# Sixteen Residues Deep: Editing a Minibinder Against a DUF6593 Domain

The target is a DUF6593 domain-containing protein from the mushroom genus Psilocybe; "DUF" marks a domain of unknown function.

Target sequence: MYTNPFGSSGPSYGSLPLADNPSFMKFTFDTRRSGILNCNIIGPNTLVYFNVSSSSTITTISRRNGDVYATIEWTRHPIMQIYGETGRQLTAEWIRLSPDRIQRMVTIRGRNFFWIPRGSRICLYGDDDETSGLSGEIAHISRADREVALHISLLAFNTGFLDTCVLATVLFMSGRNID

The binder is a minibinder of 77 residues built from three helices.

Starting binder sequence: MPADLEYYERVVERLANSDNSSADFRFFGLLGRAEEELRELRAAGDGADAAAIAAAIEELIEELIDSLWGPQFLRAQ

Predicted structure:
């Protein structure tokens, strides 16, 4: 039981106010020993939420219970999969680079999201200003002191975007070709 | 291979402090890899692997430069 796009599992939401919930959750990729491709991802209360592990050609991302939820195959044109969410496909087709190379688009459950580098951050935005509560910046990736951090809004976390953001962080911060 | 570690550290630091507002998506990942390889070079000292690590750092520096300046050329008219 994981990857509920509406958060922890209830069939109905309590009304999460769309306005004035600025809280972001922080997930830290402990890259100090072995880099992003072999690290633990530490979330609230210093709990390990995910593990990133790699062989020479395959990276897996597993949950704290050990279940692998995503894979990256490092071929010339890498291939990704999020189990239960996507099929096997090229990373270039999943997280699509714009022609001017300044943004990447991901379509998640029919909605478009845009990753955009902004100074020291790579920020995730919804595709418009609709009242879904996913307008504006819903996540960002930053790097400081040789650690990588993913900040994700509480709403995006509760609507099931964490897995996608973790995979994107690994791809962007690997320093490898993803196209 | 010579211990050019301080030279590589200065180049990478200079790139890290450059204006990256228009850098492409590879920049932060390449920077992280470069910093990892610098740690590996320091650990290797004059060991057998030092030359290979230095070569990897040189390639990463070239990629960092491209990631930093490439998008700017796409925007210039």

Structures and outcomes alike are computed: a structure prediction model built each complex and scored its interface, and nothing was measured in a laboratory.

The site combines several kinds of surface. Target strands supply Trp115, Ile116, Pro117 and Ile122, along with the positively charged Arg104, Arg121 and Arg143. A tight loop, Gly119 and Ser120, lies beside them, and a helix adds Phe172, Met173 and Ser174, followed by Gly175. In the starting design, binder helix 2 did most of the work: Phe25 and Phe28 covered greasy target surface, while Glu35 paired with target Arg143. Each design below was made from the best design so far and compared with it.

## 1. Ala23→Gln

Binder residue 23 sits in the loop between helices 1 and 2. Ala23, with its tiny side chain, made only slight contact with target Pro117.

The edit was computed to be favorable, and it was carried forward. Gln23 lay against target Gly119, and its side chain hydrogen-bonded to the backbone of Ser120. The binder also shifted, giving up Asn20's contact with Gly119 and Arg33's hydrogen bond to the backbone of Gly175. A likely reason is that Gln has the length and polarity to use this exposed loop, which Ala lacks.

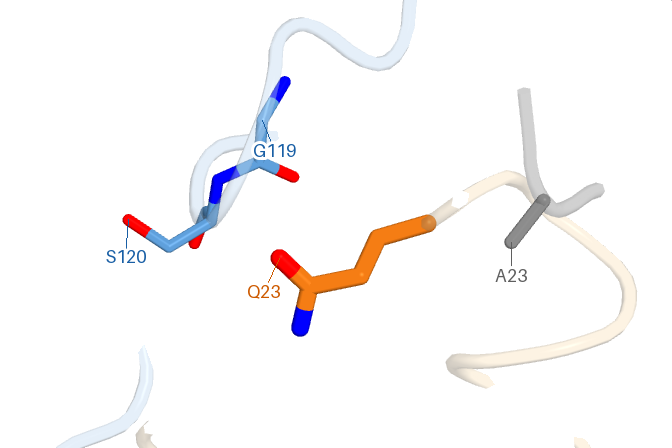
Ala23→Gln beside target Gly119 and Ser120, with the old side chain in gray, the new one in orange and target residues in blue. Only one of the repeated predictions is pictured each time, with dashes for its possible hydrogen bonds; the text counts only contacts that most of the models share.

## 2. Asp19→Ile

Asp19 is near the end of binder helix 1. It lightly brushed target Gly119 and Ser120, the same loop that Gln23 reached.

This edit was computed to be strongly unfavorable, so the best design so far stayed as it was. With Ile19, the model could not settle on a binding arrangement. Ile swaps a charged side chain for a greasy one beside a polar loop, which may have hurt, but contacts this faint do not explain so large an effect.

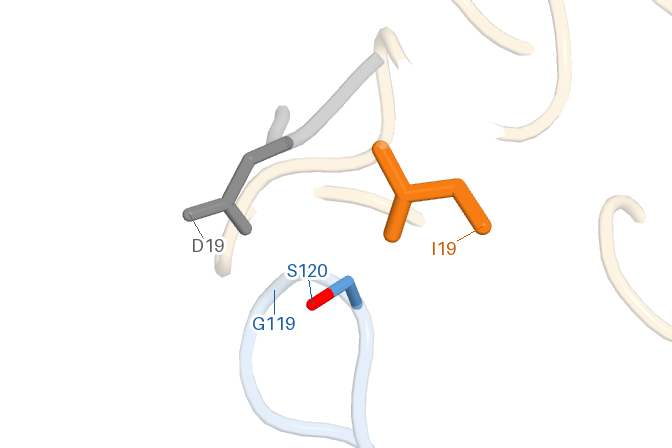
Asp19→Ile, laid onto the earlier design's pose, near target Gly119 and Ser120.

## 3. Gly32→Asn

Gly32 lies in the middle of binder helix 2, facing the target's helix. Having no side chain, it only skimmed Met173, Ser174 and Gly175.

A strongly favorable result was computed, and Asn32 was kept. It packed against target Arg143 and Met173, and its side chain hydrogen-bonded to the backbone of Met173. The pose shifted again: Phe28 now met Arg121, and Glu36 packed on Gly35 while its side chain hydrogen-bonded to the backbone of Ile36. Asn probably helped by supplying a compact polar side chain where Gly had offered none, though the shift makes its own share hard to separate.

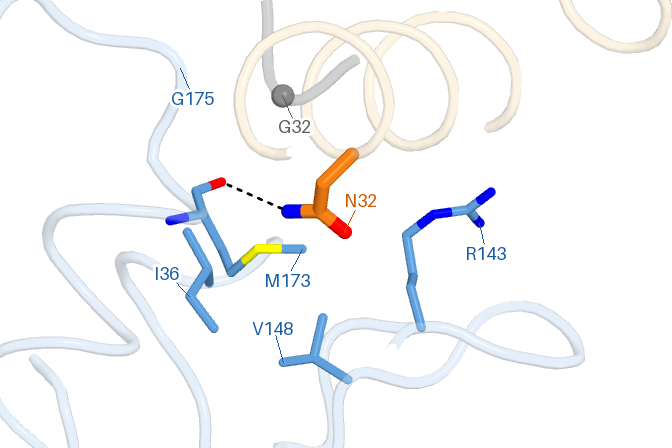
Gly32→Asn with target Ile36, Arg143, Val148, Met173 and Gly175.

## 4. Phe25→Asp

Phe25, at the start of binder helix 2, had the broadest contacts of any binder residue. Its ring packed against target Leu97, Gln103, Arg104, Trp115, Pro117, Ile122 and Phe172.

Replacing it was computed to be strongly unfavorable, and Phe25 was retained. The model no longer found a pose it trusted. Asp is small and charged, so it likely could not fill the space of an aromatic ring in this largely greasy pocket.

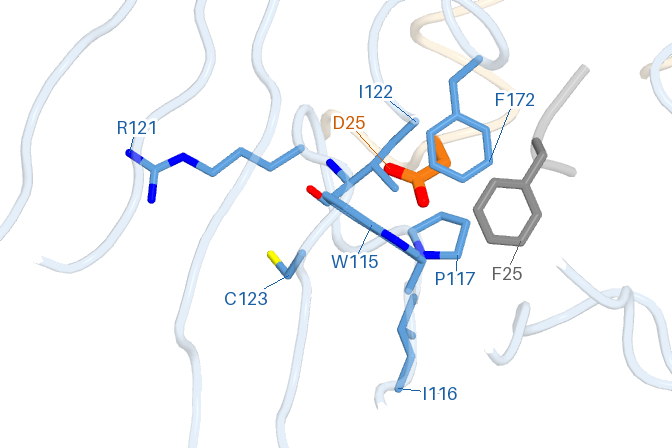
Phe25→Asp, laid onto the earlier design's pose, with target Trp115, Ile116, Pro117, Arg121, Ile122, Cys123 and Phe172.

## 5. Leu74→Met

Leu74 belongs to the loose tail after binder helix 3. It had no lasting contact with the target.

The edit was computed to be neutral, and the best design so far did not change. Met74 also stayed clear of the target. Elsewhere, binder Arg33 came near target Arg176, a pairing of like charges. Exchanging one greasy residue for another away from the interface would be expected to matter little.

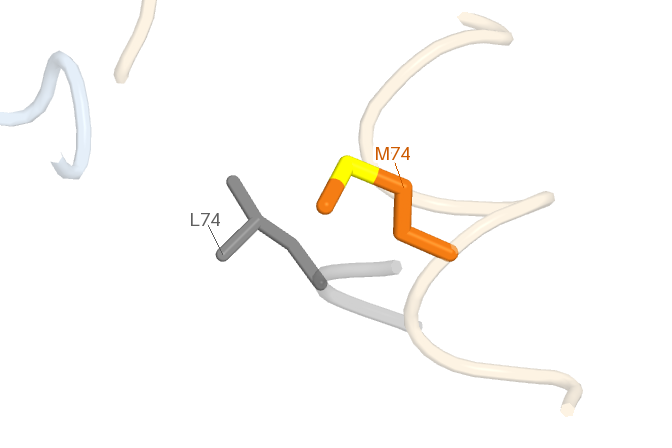
Leu74→Met, with the old binder laid onto the new pose; no target residue is close enough to be drawn.

## 6. Arg33→Gln

Arg33 is next to Asn32 on binder helix 2. Its long, positively charged side chain packed against target Gly175.

Here the change was computed to be unfavorable, and Arg33 stayed. Gln33 did find a partner: it packed on target Ser174, and its side chain hydrogen-bonded to that residue's backbone. That evidently did not make up for the loss of Arg, perhaps because the shorter, uncharged Gln no longer covered Gly175.

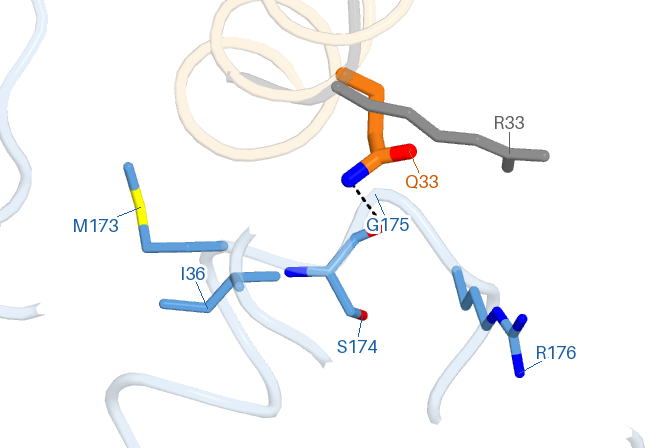
Arg33→Gln with target Ile36, Met173, Ser174, Gly175 and Arg176.

## 7. Gln23→Tyr + Phe25→Lys + Leu31→Glu + Phe73→Glu

Four edits came together. By this stage Gln23 only grazed target Arg101, Ile102 and Pro117. Phe25 still filled its broad pocket, Leu31 on helix 2 lightly met Arg143, and Phe73 in the tail had no steady contact.

The combination was computed to be strongly unfavorable and was not carried forward. The binder took up a different pose. Tyr23 packed on target Gly119, but Lys25, Glu31 and Glu73 held no steady contacts. Losing the aromatic ring at position 25 is a plausible contributor, given design 4, but the four edits cannot be separated here.

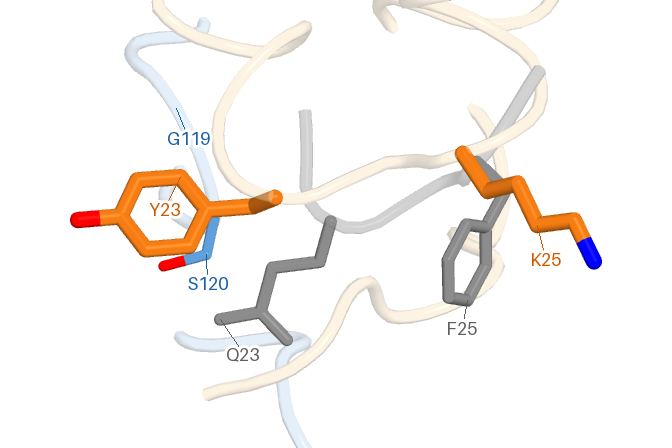
Phe25→Lys and Gln23→Tyr near target Gly119 and Ser120, with the old binder laid onto the new pose.

## 8. Asp4→Glu + Phe28→Tyr + Arg39→Ala + Ala48→Pro

Phe28, on binder helix 2, packed against target Ser120, Arg121, Ile122 and Met173. Further along that helix, the side chain of Arg39 hydrogen-bonded to the backbone of target Thr31. Asp4 on helix 1 and Ala48 in the loop before helix 3 had no steady target contacts.

Together these edits were computed to be favorable, and all four were carried forward. Tyr28 kept the contacts of Phe28, added packing on Pro117 and gained a side-chain hydrogen bond to the backbone of Gly119. Ala39 lost the link to Thr31, while Glu4 and Pro48 stayed off the target. Tyr keeps the aromatic ring and adds a hydroxyl group, which fits the new contacts, but no single edit can be given the credit.

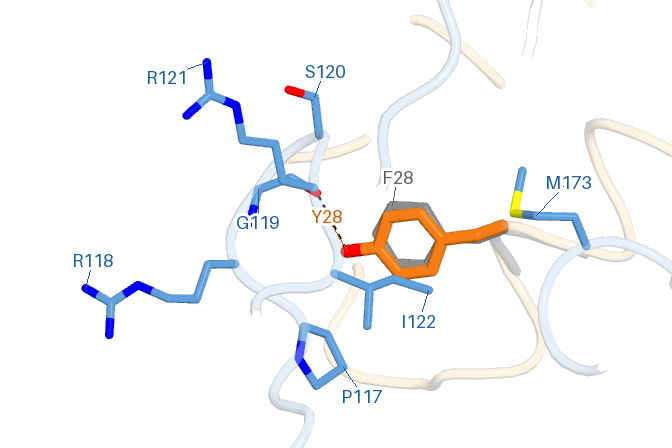
Phe28→Tyr with target Pro117, Arg118, Gly119, Ser120, Arg121, Ile122 and Met173.

## 9. Phe25→Asp

This is the edit of design 4, now made beside Tyr28. Phe25 still touched the same seven target residues, from Leu97 to Phe172.

Once more it was computed to be strongly unfavorable, and the best design so far stood. No dependable pose emerged. The new surroundings did not rescue Asp, in keeping with the idea that this pocket needs a large greasy side chain.

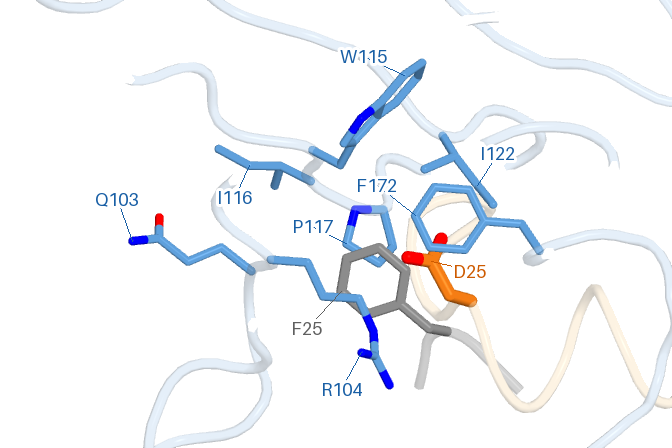
Phe25→Asp, laid onto the earlier design's pose, with target Gln103, Arg104, Trp115, Ile116, Pro117, Ile122 and Phe172.

## 10. Phe25→Ala

The same position was edited again, this time to a small side chain without charge. The starting contacts of Phe25 were unchanged.

Ala25 was also computed to be strongly unfavorable, so Phe25 remained. Again the model reached no convincing pose. Because Ala carries no charge, the charge of Asp cannot be the whole story; the loss of the bulky ring is the likelier shared cause.

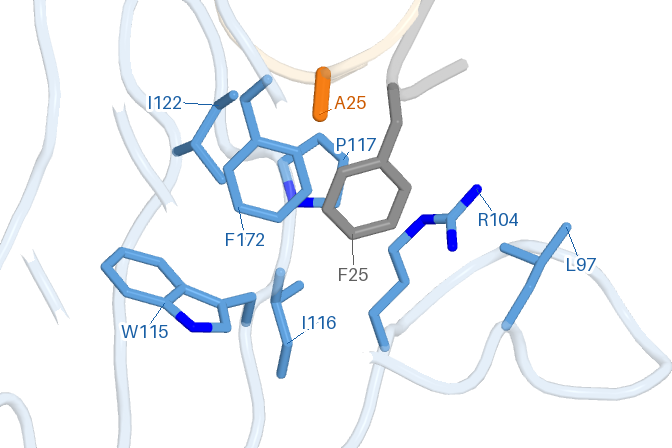
Phe25→Ala, laid onto the earlier design's pose, with target Leu97, Arg104, Trp115, Ile116, Pro117, Ile122 and Phe172.

## 11. Leu64→His

Leu64 is on binder helix 3, away from the interface, with no steady contact to the target.

The edit was computed to be unfavorable and was dropped. His64 did not reach the target either, so the contacts do not explain the result. A polar ring in place of a greasy side chain might have disturbed the binder's own packing, but that is only a possibility.

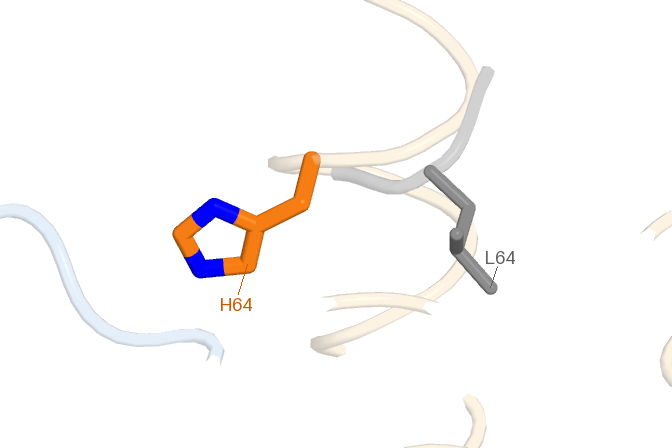
Leu64→His, with the old binder laid onto the new pose; no target residue is close enough to be drawn.

## 12. Ala43→Glu

Ala43 lies toward the far end of binder helix 2 and had no steady target contact.

The outcome was computed to be neutral, leaving the best design so far in place. Glu43 made no steady contact, even though target Arg146 lies in the neighborhood. A negative charge that does not hold on to a partner would be expected to add little.

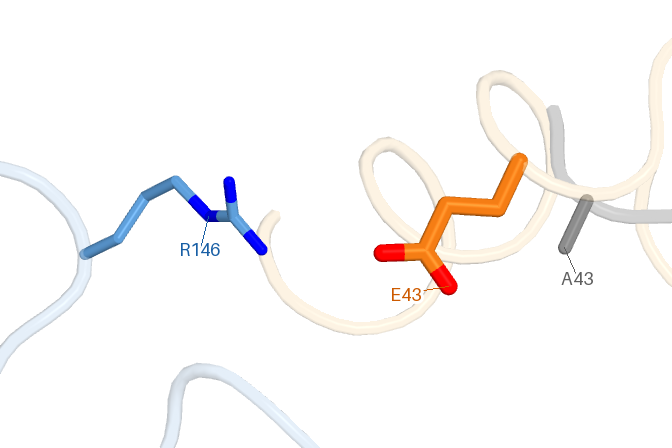
Ala43→Glu, with target Arg146.

## 13. Leu74→Lys

This edit returned to the tail residue of design 5, where Leu74 still had no steady contact with the target.

Lys74, too, was computed to be neutral, and Leu74 was kept. It touched nothing steadily. Since both a greasy and a charged replacement were tolerated, this position probably lies too far from the target to matter much.

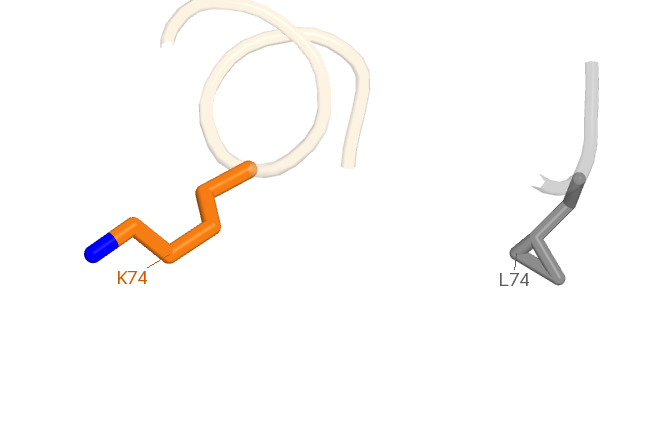
Leu74→Lys, with the old binder laid onto the new pose; no target residue is close enough to be drawn.

## 14. Leu30→Met

Leu30, on binder helix 2, made only light contact with target Gly175.

Despite the similarity of the two side chains, the edit was computed to be unfavorable, and Leu30 stayed. Met30 touched Gly175 just as lightly, but nearby Tyr28 lost its packing on target Met173. That loss may account for the result, perhaps because the more flexible Met altered the local fit.

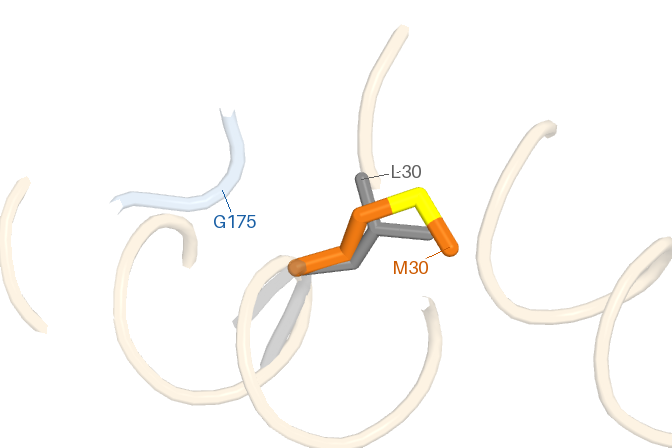
Leu30→Met with target Gly175.

## 15. Arg33→Glu

Arg33, first edited in design 6, still packed against target Gly175. This edit both shortened the side chain and reversed its charge.

It was computed to be strongly unfavorable, and Arg33 was retained. The model gave no reliable pose. As with Gln, the shorter side chain probably could not replace Arg over Gly175; the contacts do not show why Glu fared worse than Gln.

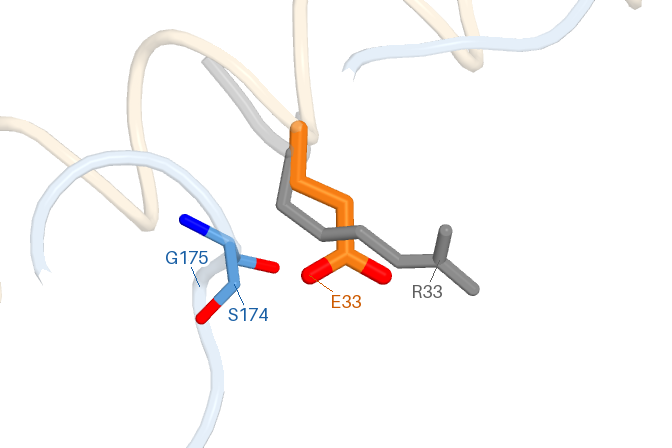
Arg33→Glu with target Ser174 and Gly175.

## 16. Gln23→Glu + Tyr28→Val + Leu30→Ala + Glu36→Thr

Before these edits, Gln23 skimmed target Arg101 and Pro117, and Leu30 lightly met Gly175. Tyr28 packed on Pro117, Ser120, Arg121, Ile122 and Met173 and hydrogen-bonded to the backbone of Gly119. Glu36 packed on Gly35, with its side chain hydrogen-bonded to the backbone of Ile36.

The set was computed to be strongly unfavorable and was not carried forward. No trustworthy pose remained. Val lacks both the ring and the hydroxyl of Tyr, so its loss could well have contributed, but the four edits came together and their shares are unknown.

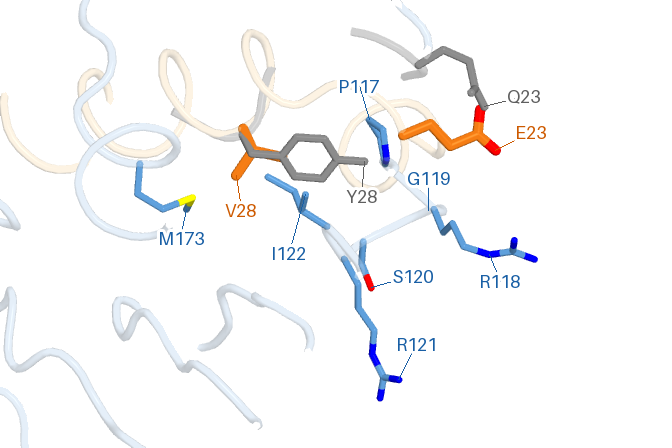
Tyr28→Val and Gln23→Glu, laid onto the earlier design's pose, with target Pro117, Arg118, Gly119, Ser120, Arg121, Ile122 and Met173.

## The overall best design

Design 8 remained the best. It carries Glu4, Gln23, Tyr28, Asn32, Ala39 and Pro48, and compared with the starting design it was computed to be strongly favorable.

Final binder sequence: MPAELEYYERVVERLANSDNSSQDFRFYGLLNRAEEELAELRAAGDGPDAAAIAAAIEELIEELIDSLWGPQFLRAQ

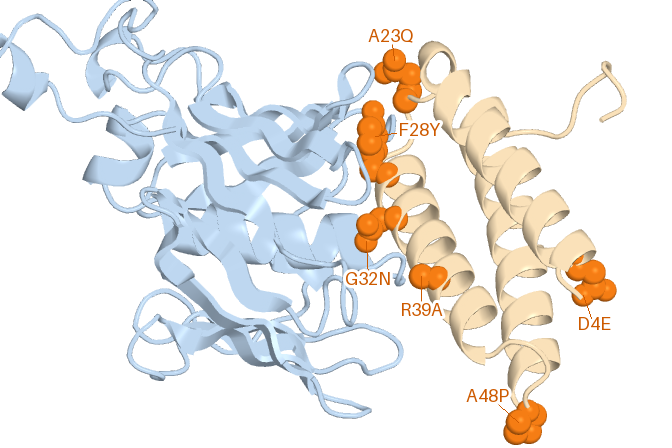
The whole final complex, with the target in pale blue, the binder in pale orange and the side chains that differ from the start as orange spheres.

## What this target wants from a binder

The predictions favor one binder helix, helix 2, laid across the target's greasy strands and the Phe172 to Gly175 stretch. Phe25 is the clearest anchor. Asp and Ala each failed there on their own in the model, and Lys failed in a combination, so a large aromatic side chain is the one to keep.

Position 28 also appears to suit an aromatic residue. Tyr can pack on the strands and hydrogen-bond near Gly119, though it was only ever tested alongside other edits. At position 32, Asn was preferred to Gly, placing a compact polar side chain against Arg143 and Met173. Position 33 favors Arg: Gln was worse and Glu much worse.

Other lessons are more tentative. Gln23 helped when introduced, but its contacts later became faint. Glu36 reaches Gly35 and Ile36, yet was replaced only within a group. Glu35 beside Arg143, and Gly29, whose backbone hydrogen-bonds with that of Phe172, were never edited.

The predictions advise against small or charged residues at position 25, Ile at position 19, and a shortened or negatively charged side chain at position 33. Even mild changes can cost something, as Leu30→Met did, and so can edits away from the interface, as Leu64→His did. Positions 43 and 74 tolerated the changes tried, which makes them freer to vary but unlikely places to gain predicted binding.